# Nanobody design against a bacterial nuclear transport factor 2 family protein

Target sequence: MDPSNQGVKPKLDGLITEFFRAVSFETGGVPPYETIRDLFIERALLIKNVGTTPEISSVDEFIRPREALVRSGTLARFHEAEVSESTLIFGNVAHRFSAYTKSGTSSGIAFEARGMITTQFINTPAGWKMSAMA

Starting nanobody, numbered sequentially rather than by an antibody scheme: EVQLVESGGGLVQAGGSLRLSCAASGSTFGNYSMGWYRQAPGKQRVVVASIYSSGTTKYSNSVKGRFTISRDNAKNTVYLQMNSLKPEDTAVYYCWLIDGDESKYWGQGTQVTVSS

Predicted complex (target, then binder):
Amino acid sequence: MDPSNQGVKPKLDGLITEFFRAVSFETGGVPPYETIRDLFIERALLIKNVGTTPEISSVDEFIRPREALVRSGTLARFHEAEVSESTLIFGNVAHRFSAYTKSGTSSGIAFEARGMITTQFINTPAGWKMSAMA
Amino acid sequence: EVQLVESGGGLVQAGGSLRLSCAASGSTFGNYSMGWYRQAPGKQRVVVASIYSSGTTKYSNSVKGRFTISRDNAKNTVYLQMNSLKPEDTAVYYCWLIDGDESKYWGQGTQVTVSS
């Protein structure tokens, strides 16, 4: 195990960058949602808490509905990017608070969104992975 | 879940004005795209105005120059100022919101009737 935090931050940056790349696609494209599974531990949680009740998903429960939206043409374009972050690393765990932007076309309507994501990471025998994203 | 409640509809003479309001419940929604659809009897819903998280607005050609969309983020409320109303503007007006996970929400609608 590398005891230095200096090499850890770029690995965490890479996980986040790859997540945003995997969910993003241009009109006519097919997003590589399957690559998201490699970024997370098996029991990871993805949480949406926009309304009054949290929606808690496994990685597959996150991917499957989005694949359906793309396949039906309902989601025709999507772009998500991190614009700023604050990352704390302690041993084999880490936390990241990110500002993001999103844009796309849903049901023929162009949309934009911005917000914050909190991400938890753990170091595993296979390397750093995400354990939760909310 | 997100709930949207429209108000401000009614009967108005051609050439008149109305101001529609849409209050959103839940989290602060200034970070999301919101807007208005309308649906006239026997016709499909048509997007009339949108306001994005950036504050940028977009209008259908049929309402451009007559309608103005705005939002008050402190009140989680979006407005549609409708001026120079015409009989063809008669419809049920629905507020909509598209959140950061691409889910689309809309309310129960408010009736606008423009008499000649």
């Amino acid at each position: 195990m590398d005891p230095s935090n200096q090499g850890v931050k770029p690995k965490l940056d890479g996980l986040i960058t790859e997540f945003f790349r995997a969910v993003s696609f241009e009109t006519g494209g097919v997003p590589p949602y399957e690559t998201i599974r490699d970024l997370f531990i098996e029991r990871a949680l993805l949480i949406k808490n926009v309304g009054t009740t949290p929606e808690i998903s496994s990685v597959d429960e996150f991917i499957r509905p989005r694949e359906a939206l793309v396949r039906s043409g309902t989601l025709a374009r999507f772009h998500e990017a991190e614009v700023s972050e604050s990352t704390l690393i302690f041993g084999n765990v880490a936390h990241r608070f990110s500002a993001y932007t999103k844009s796309g076309t849903s049901s023929g309507i162009a949309f934009e969104a911005r917000g914050m994501i909190t991400t938890q990471f753990i170091n595993t025998p296979a390397g750093w992975k995400m354990s939760a994203m909310a | 879940e997100v709930q949207l409640v429209e108000s401000g509809g009614g009967l108005v003479q051609a050439g008149g004005s109305l101001r529609l309001s849409c209050a959103a419940s839940g989290s602060t929604f200034g970070n999301y795209s919101m807007g208005w659809y309308r649906q006239a009897p026997g016709k499909q819903r048509v997007v009339v105005a949108s306001i994005y998280s950036s504050g940028t607005t977009k209008y259908s050609n049929s309402v451009k120059g007559r309608f103005t969309i705005s939002r008050d983020n402190a009140k989680n409320t979006v407005y549609l100022q409708m001026n120079s109303l015409k009989p063809e503007d008669t419809a049920v007006y629905y507020c909509w919101l598209i959140d950061g996970d691409e889910s689309k929400y809309w309310g129960q609608g408010t009736q606008v009737t423009v008499s000649s």

All structures and changes in binding described here are predicted, not measured.

## 1. S33W

In CDR1, S33 rests against target F111 and hydrogen-bonds to the backbone of target E112. With tryptophan here, the mutant ranks worse, and the starting sequence remains the parent. No reliable binding arrangement emerges, perhaps because the indole cannot fit where the two backbones meet.

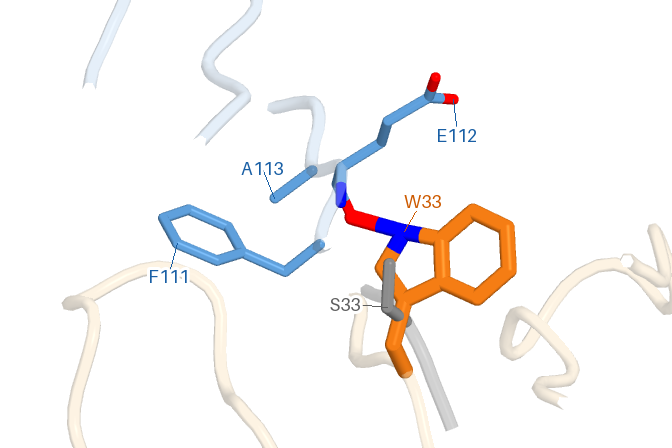
S33W beside target F111, E112 and A113, with the old side chain gray, the new one orange and target residues blue. Throughout, dashed lines are the polar contacts of just the one model drawn; the text counts only contacts that most of the models share.

## 2. D101N

D101 in CDR3 lies against target K48 and forms salt bridges with target R66 and K102. The asparagine mutant has higher predicted affinity and becomes the parent sequence.

The nanobody repositions, and N101 hydrogen-bonds to target E55. Binder S53 gains contact with target A113, while binder N31 lets go of target R114. The amide probably helps by donating a bond to a carboxylate that aspartate would repel.

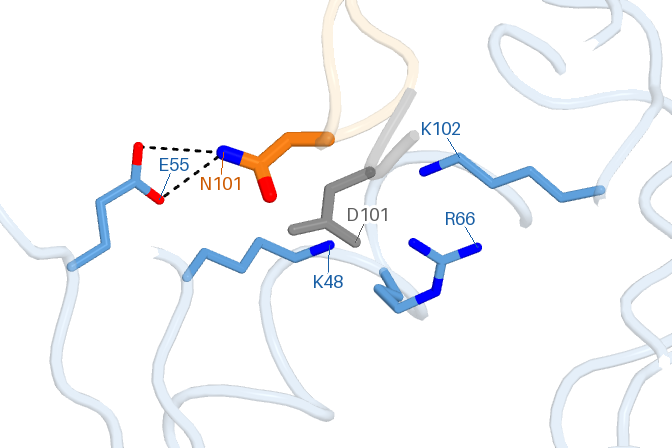
D101N with target K48, E55, R66 and K102.

## 3. N31D

CDR1's N31 has no consistent partner in the current parent. Replacing it with aspartate lowers predicted affinity, so asparagine stays. D31 only grazes target A113 and R114, forming no salt bridge with the arginine. The contacts leave the drop unexplained.

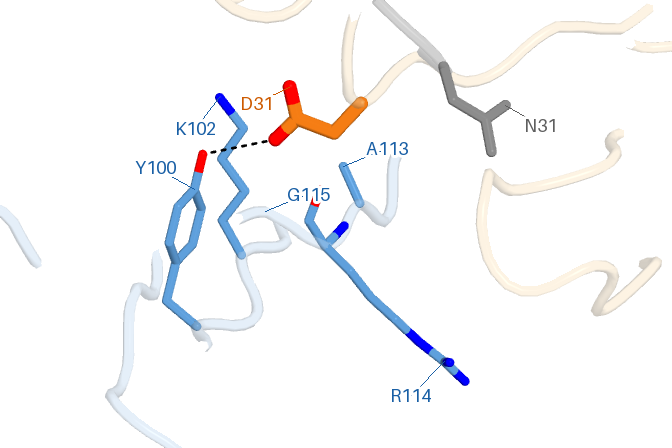
N31D with target Y100, K102, A113, R114 and G115.

## 4. T28Q and S53Y

T28 in CDR1 makes no lasting contact, while S53 in CDR2 touches target A113 and bonds to the backbone of target R114. The double mutant ranks better, and both replacements enter the parent sequence.

Q28 also stays clear of the target. Y53 lies across target E112, A113 and R114, and binder N31 again bonds to R114. The ring's broad coverage is a plausible cause, but neither replacement is tested alone.

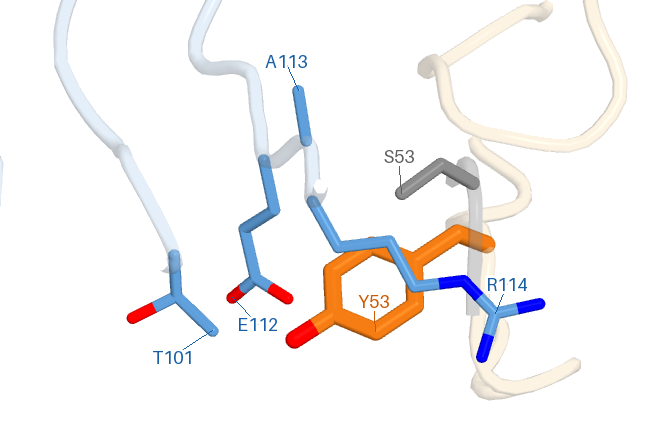
S53Y with target T101, E112, A113 and R114.

## 5. G100V

G100 in CDR3 bonds through its backbone to target K102. Predicted affinity is far lower with valine, and glycine is kept.

V100 retains that bond and touches target V50, Y100 and K102. However, binder Y32 loses target A113, and binder N101 and E102 lose their bonds to target E55 and S106. A branched side chain likely distorts a loop that depends on glycine's flexibility.

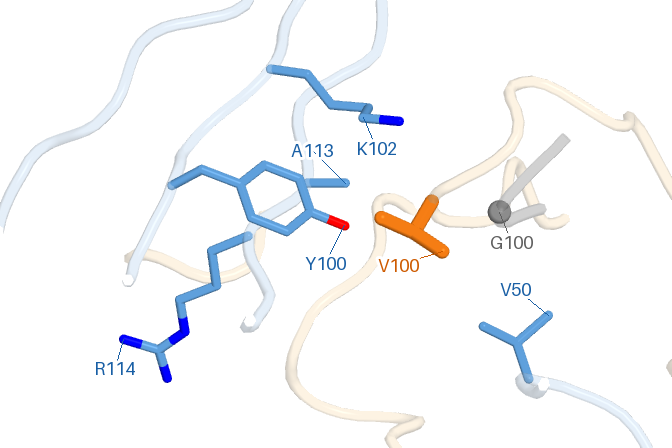
G100V with target V50, Y100, K102, A113 and R114.

## 6. Y52F and E102R

Y52 in CDR2 leans on target E112. E102 in CDR3 forms salt bridges with target R66 and K102, touches L75, F78 and F111, and bonds through its backbone to S106. This mutant ranks worse, and neither replacement is adopted.

The binder settles differently, with F52 against target A110 and E112. R102 pairs with target E55 and touches R66, but brings its positive charge close to K48. Reversing the charge in this basic patch is the likelier problem, though the two effects cannot be separated.

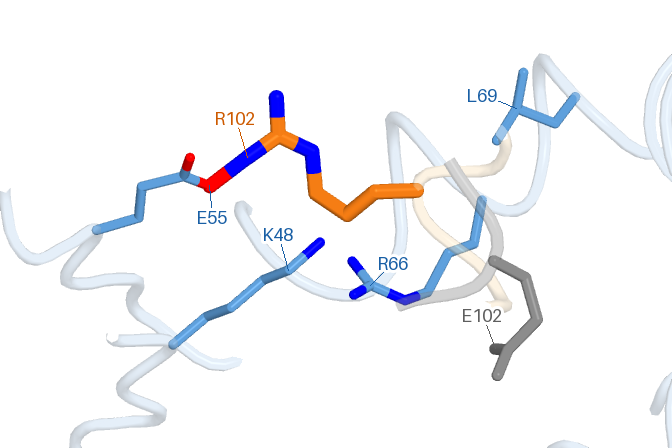
E102R with target K48, E55, R66 and L69, the old binder laid onto the new pose.

## 7. S33A

Binder S33 still touches target F111 and bonds to the E112 backbone through both its own backbone and its hydroxyl. Alanine ranks far worse, leaving the parent unchanged. The mutant has no dependable modelled placement. Smallness alone is apparently insufficient, which suggests that the hydroxyl bond matters.

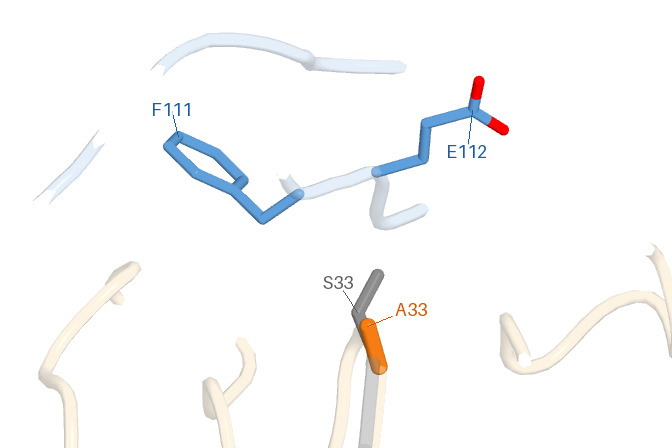
S33A with target F111 and E112, the variant laid onto the earlier design's pose.

## 8. Y52L

Here binder Y52, which contacts target E112, is replaced on its own. Predicted affinity falls sharply, and tyrosine stays.

L52 still meets E112. Binder F29 and Y32 gain contact with target V50, and binder D99 pairs with target K48, but CDR3 loses links to target E55, S106 and S107. Tyrosine's flat ring may seat the binder in a way leucine cannot.

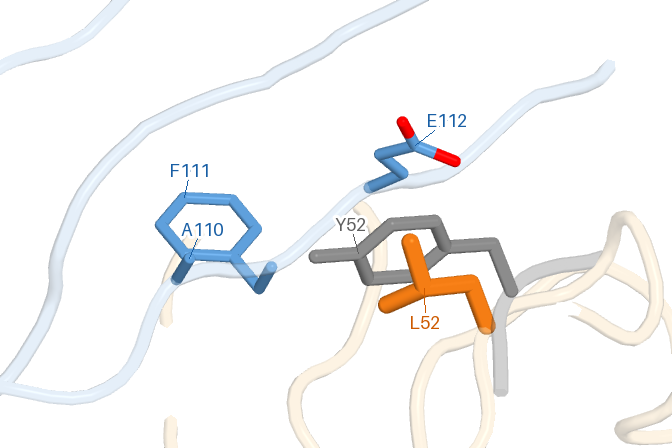
Y52L with target A110, F111 and E112.

## 9. Y52N and Y53V

These two CDR2 tyrosines together cover target E112, A113 and R114. The mutant ranks far worse and is set aside.

N52 keeps contact with target E112, and V53 reaches E112 and R114 but misses A113. Binder K104 also loses target S107. The smaller side chains probably cover this strand less well, although each one's share is unknown.

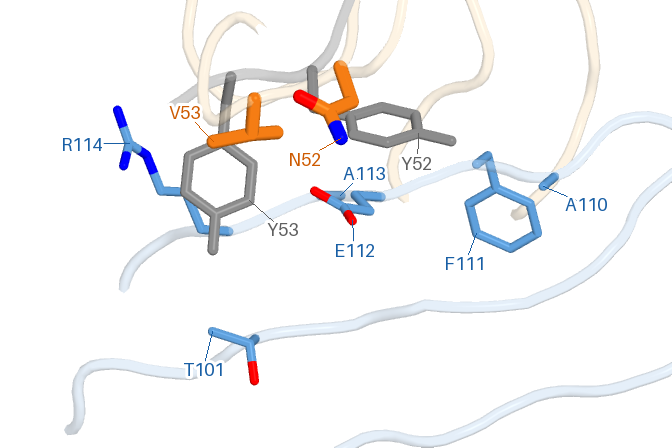
Y52N and Y53V with target T101, A110, F111, E112, A113 and R114.

## 10. Y32W

Y32 in CDR1 sits against target A113. Tryptophan gives lower predicted affinity and is not retained. W32 merely brushes target E112 and A113, and binder N101 loses its bond to target E55. The larger ring seems to fit less snugly.

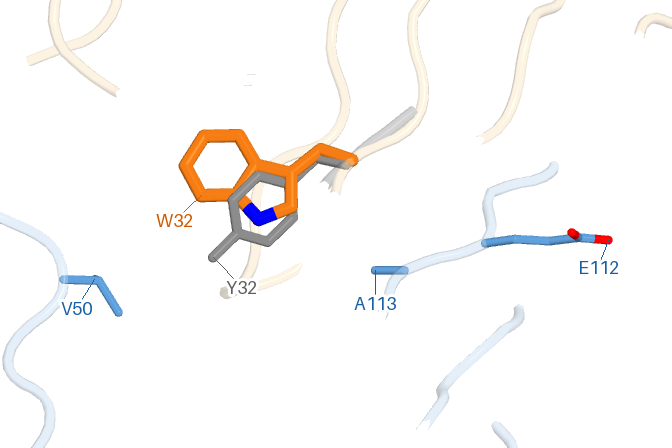
Y32W with target V50, E112 and A113.

## 11. N101Q

In the parent sequence, N101 hydrogen-bonds to target K48 and E55. Lengthening it to glutamine yields a mutant that ranks worse, so asparagine remains.

The binder moves, and Q101 instead touches target R66 and F78 and bonds to E80. Binder E102 loses target L75 and F78, and binder G100 loses its bond to target K102. The extra methylene likely carries the amide away from its former partners and displaces the loop.

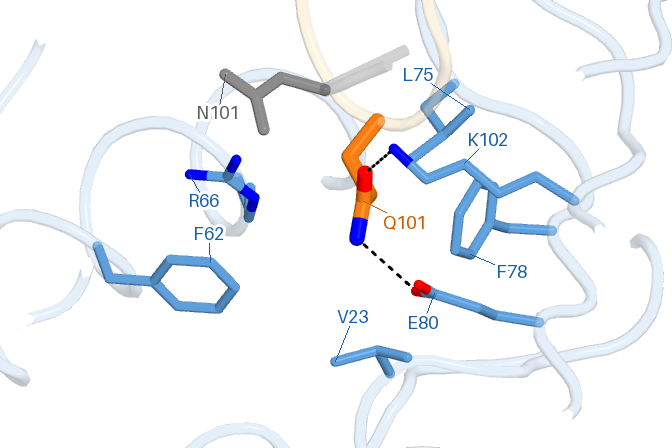
N101Q with target V23, F62, R66, L75, F78, E80 and K102, the old binder laid onto the new pose.

## 12. N31L

Binder N31 now lies against target R114, bonding to it through both backbone and side chain. With leucine, predicted affinity is much lower, and the parent stands. L31 still touches R114, but the hydrogen bonds are gone. Similar size apparently cannot substitute for the amide.

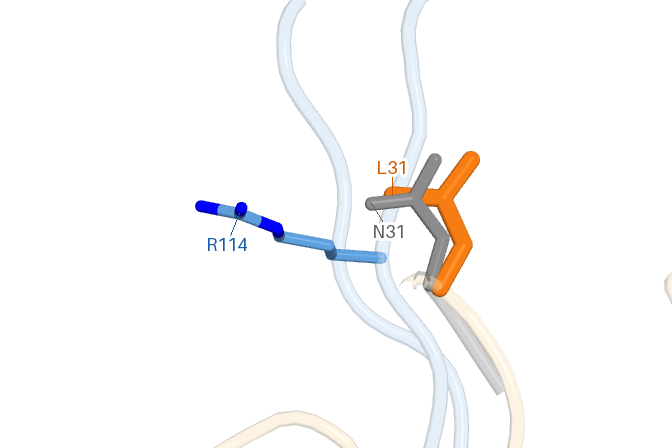
N31L with target R114.

## 13. N31F

The same asparagine, bonded to target R114, is replaced by phenylalanine. The mutant ranks far worse and is dropped. F31 only skims target E112, A113 and R114, and a new contact between binder I98 and target S106 does not compensate. As with leucine, the lost hydrogen bonds are the likely cause.

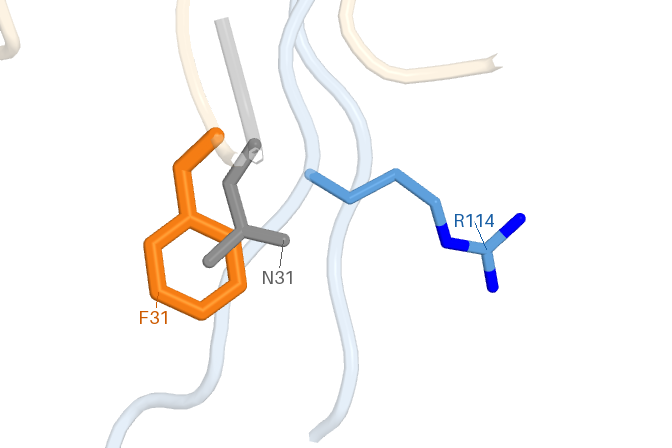
N31F with target R114.

## 14. K104L

K104 in CDR3 rests against target S107 and I109. Leucine raises predicted affinity, and this mutant becomes the parent sequence. L104 touches the same two residues, so the gain may come from chemistry: an uncharged, nonpolar side chain suits the neighboring isoleucine better than lysine does.

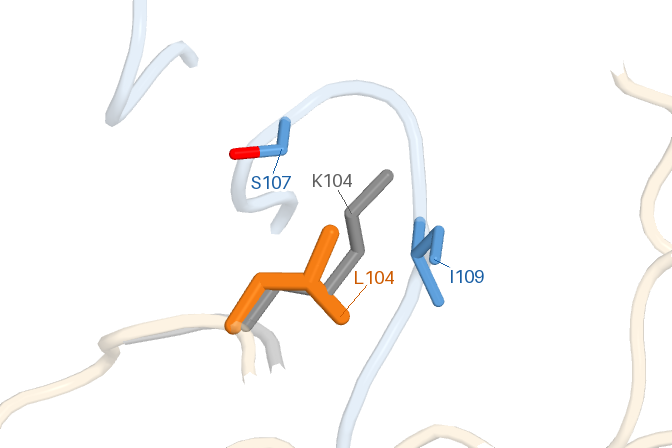
K104L with target S107 and I109.

## 15. S33N

Asparagine replaces binder S33, which touches target F111 and bonds to the E112 backbone. Predicted affinity is far lower, and serine is kept.

N33 still bonds to that backbone, but the backbone-to-backbone pairing and the F111 contact disappear. Binder N31 also loses its hold on target R114. The larger side chain probably pushes CDR1 off the strand.

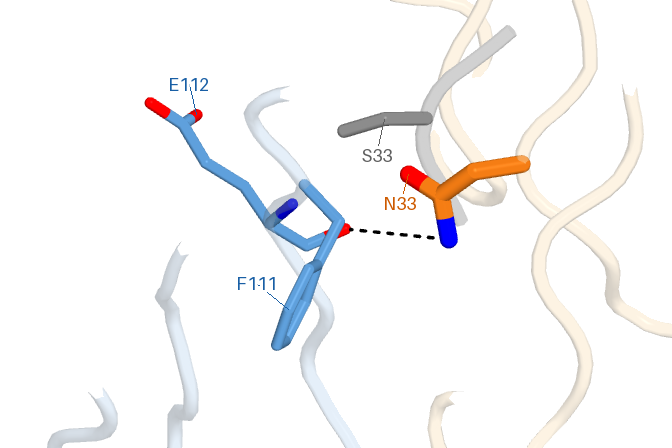
S33N with target F111 and E112.

## What the target wants

The best design carries T28Q, S53Y, D101N and K104L. It ranks far better than the start, and its interface is predicted with confidence.

Final sequence: EVQLVESGGGLVQAGGSLRLSCAASGSQFGNYSMGWYRQAPGKQRVVVASIYYSGTTKYSNSVKGRFTISRDNAKNTVYLQMNSLKPEDTAVYYCWLIDGNESLYWGQGTQVTVSS

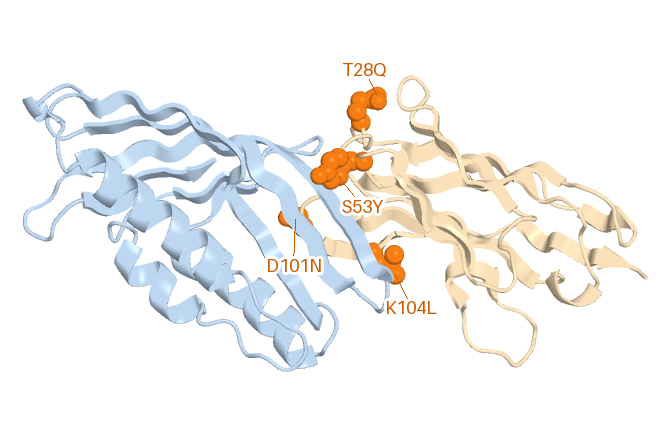
The final complex, with the target pale blue, the binder pale orange and side chains that differ from the start as orange spheres.

Along the target strand from F111 to R114, the predictions favor precise hydrogen bonding with aromatic cover. Binder position 33 wants serine, both small and hydroxyl-bearing, and position 31 wants asparagine to engage target R114. Tyrosines are favored at binder 32, 52 and 53, though the evidence for 53 comes only from paired replacements.

In CDR3, the predictions favor glycine at 100 and asparagine at 101, a short neutral amide bridging target K48 and E55. Glutamate at 102 pairs with target R66 and K102. Leucine at 104 joins binder V47, W96 and I98, all untested, in a nonpolar cluster around target I109.

The predictions argue against extra bulk at binder 32, 33, 100 or 101, nonpolar or acidic residues at 31, losing the ring at 52 and, less certainly, a positive charge at 102.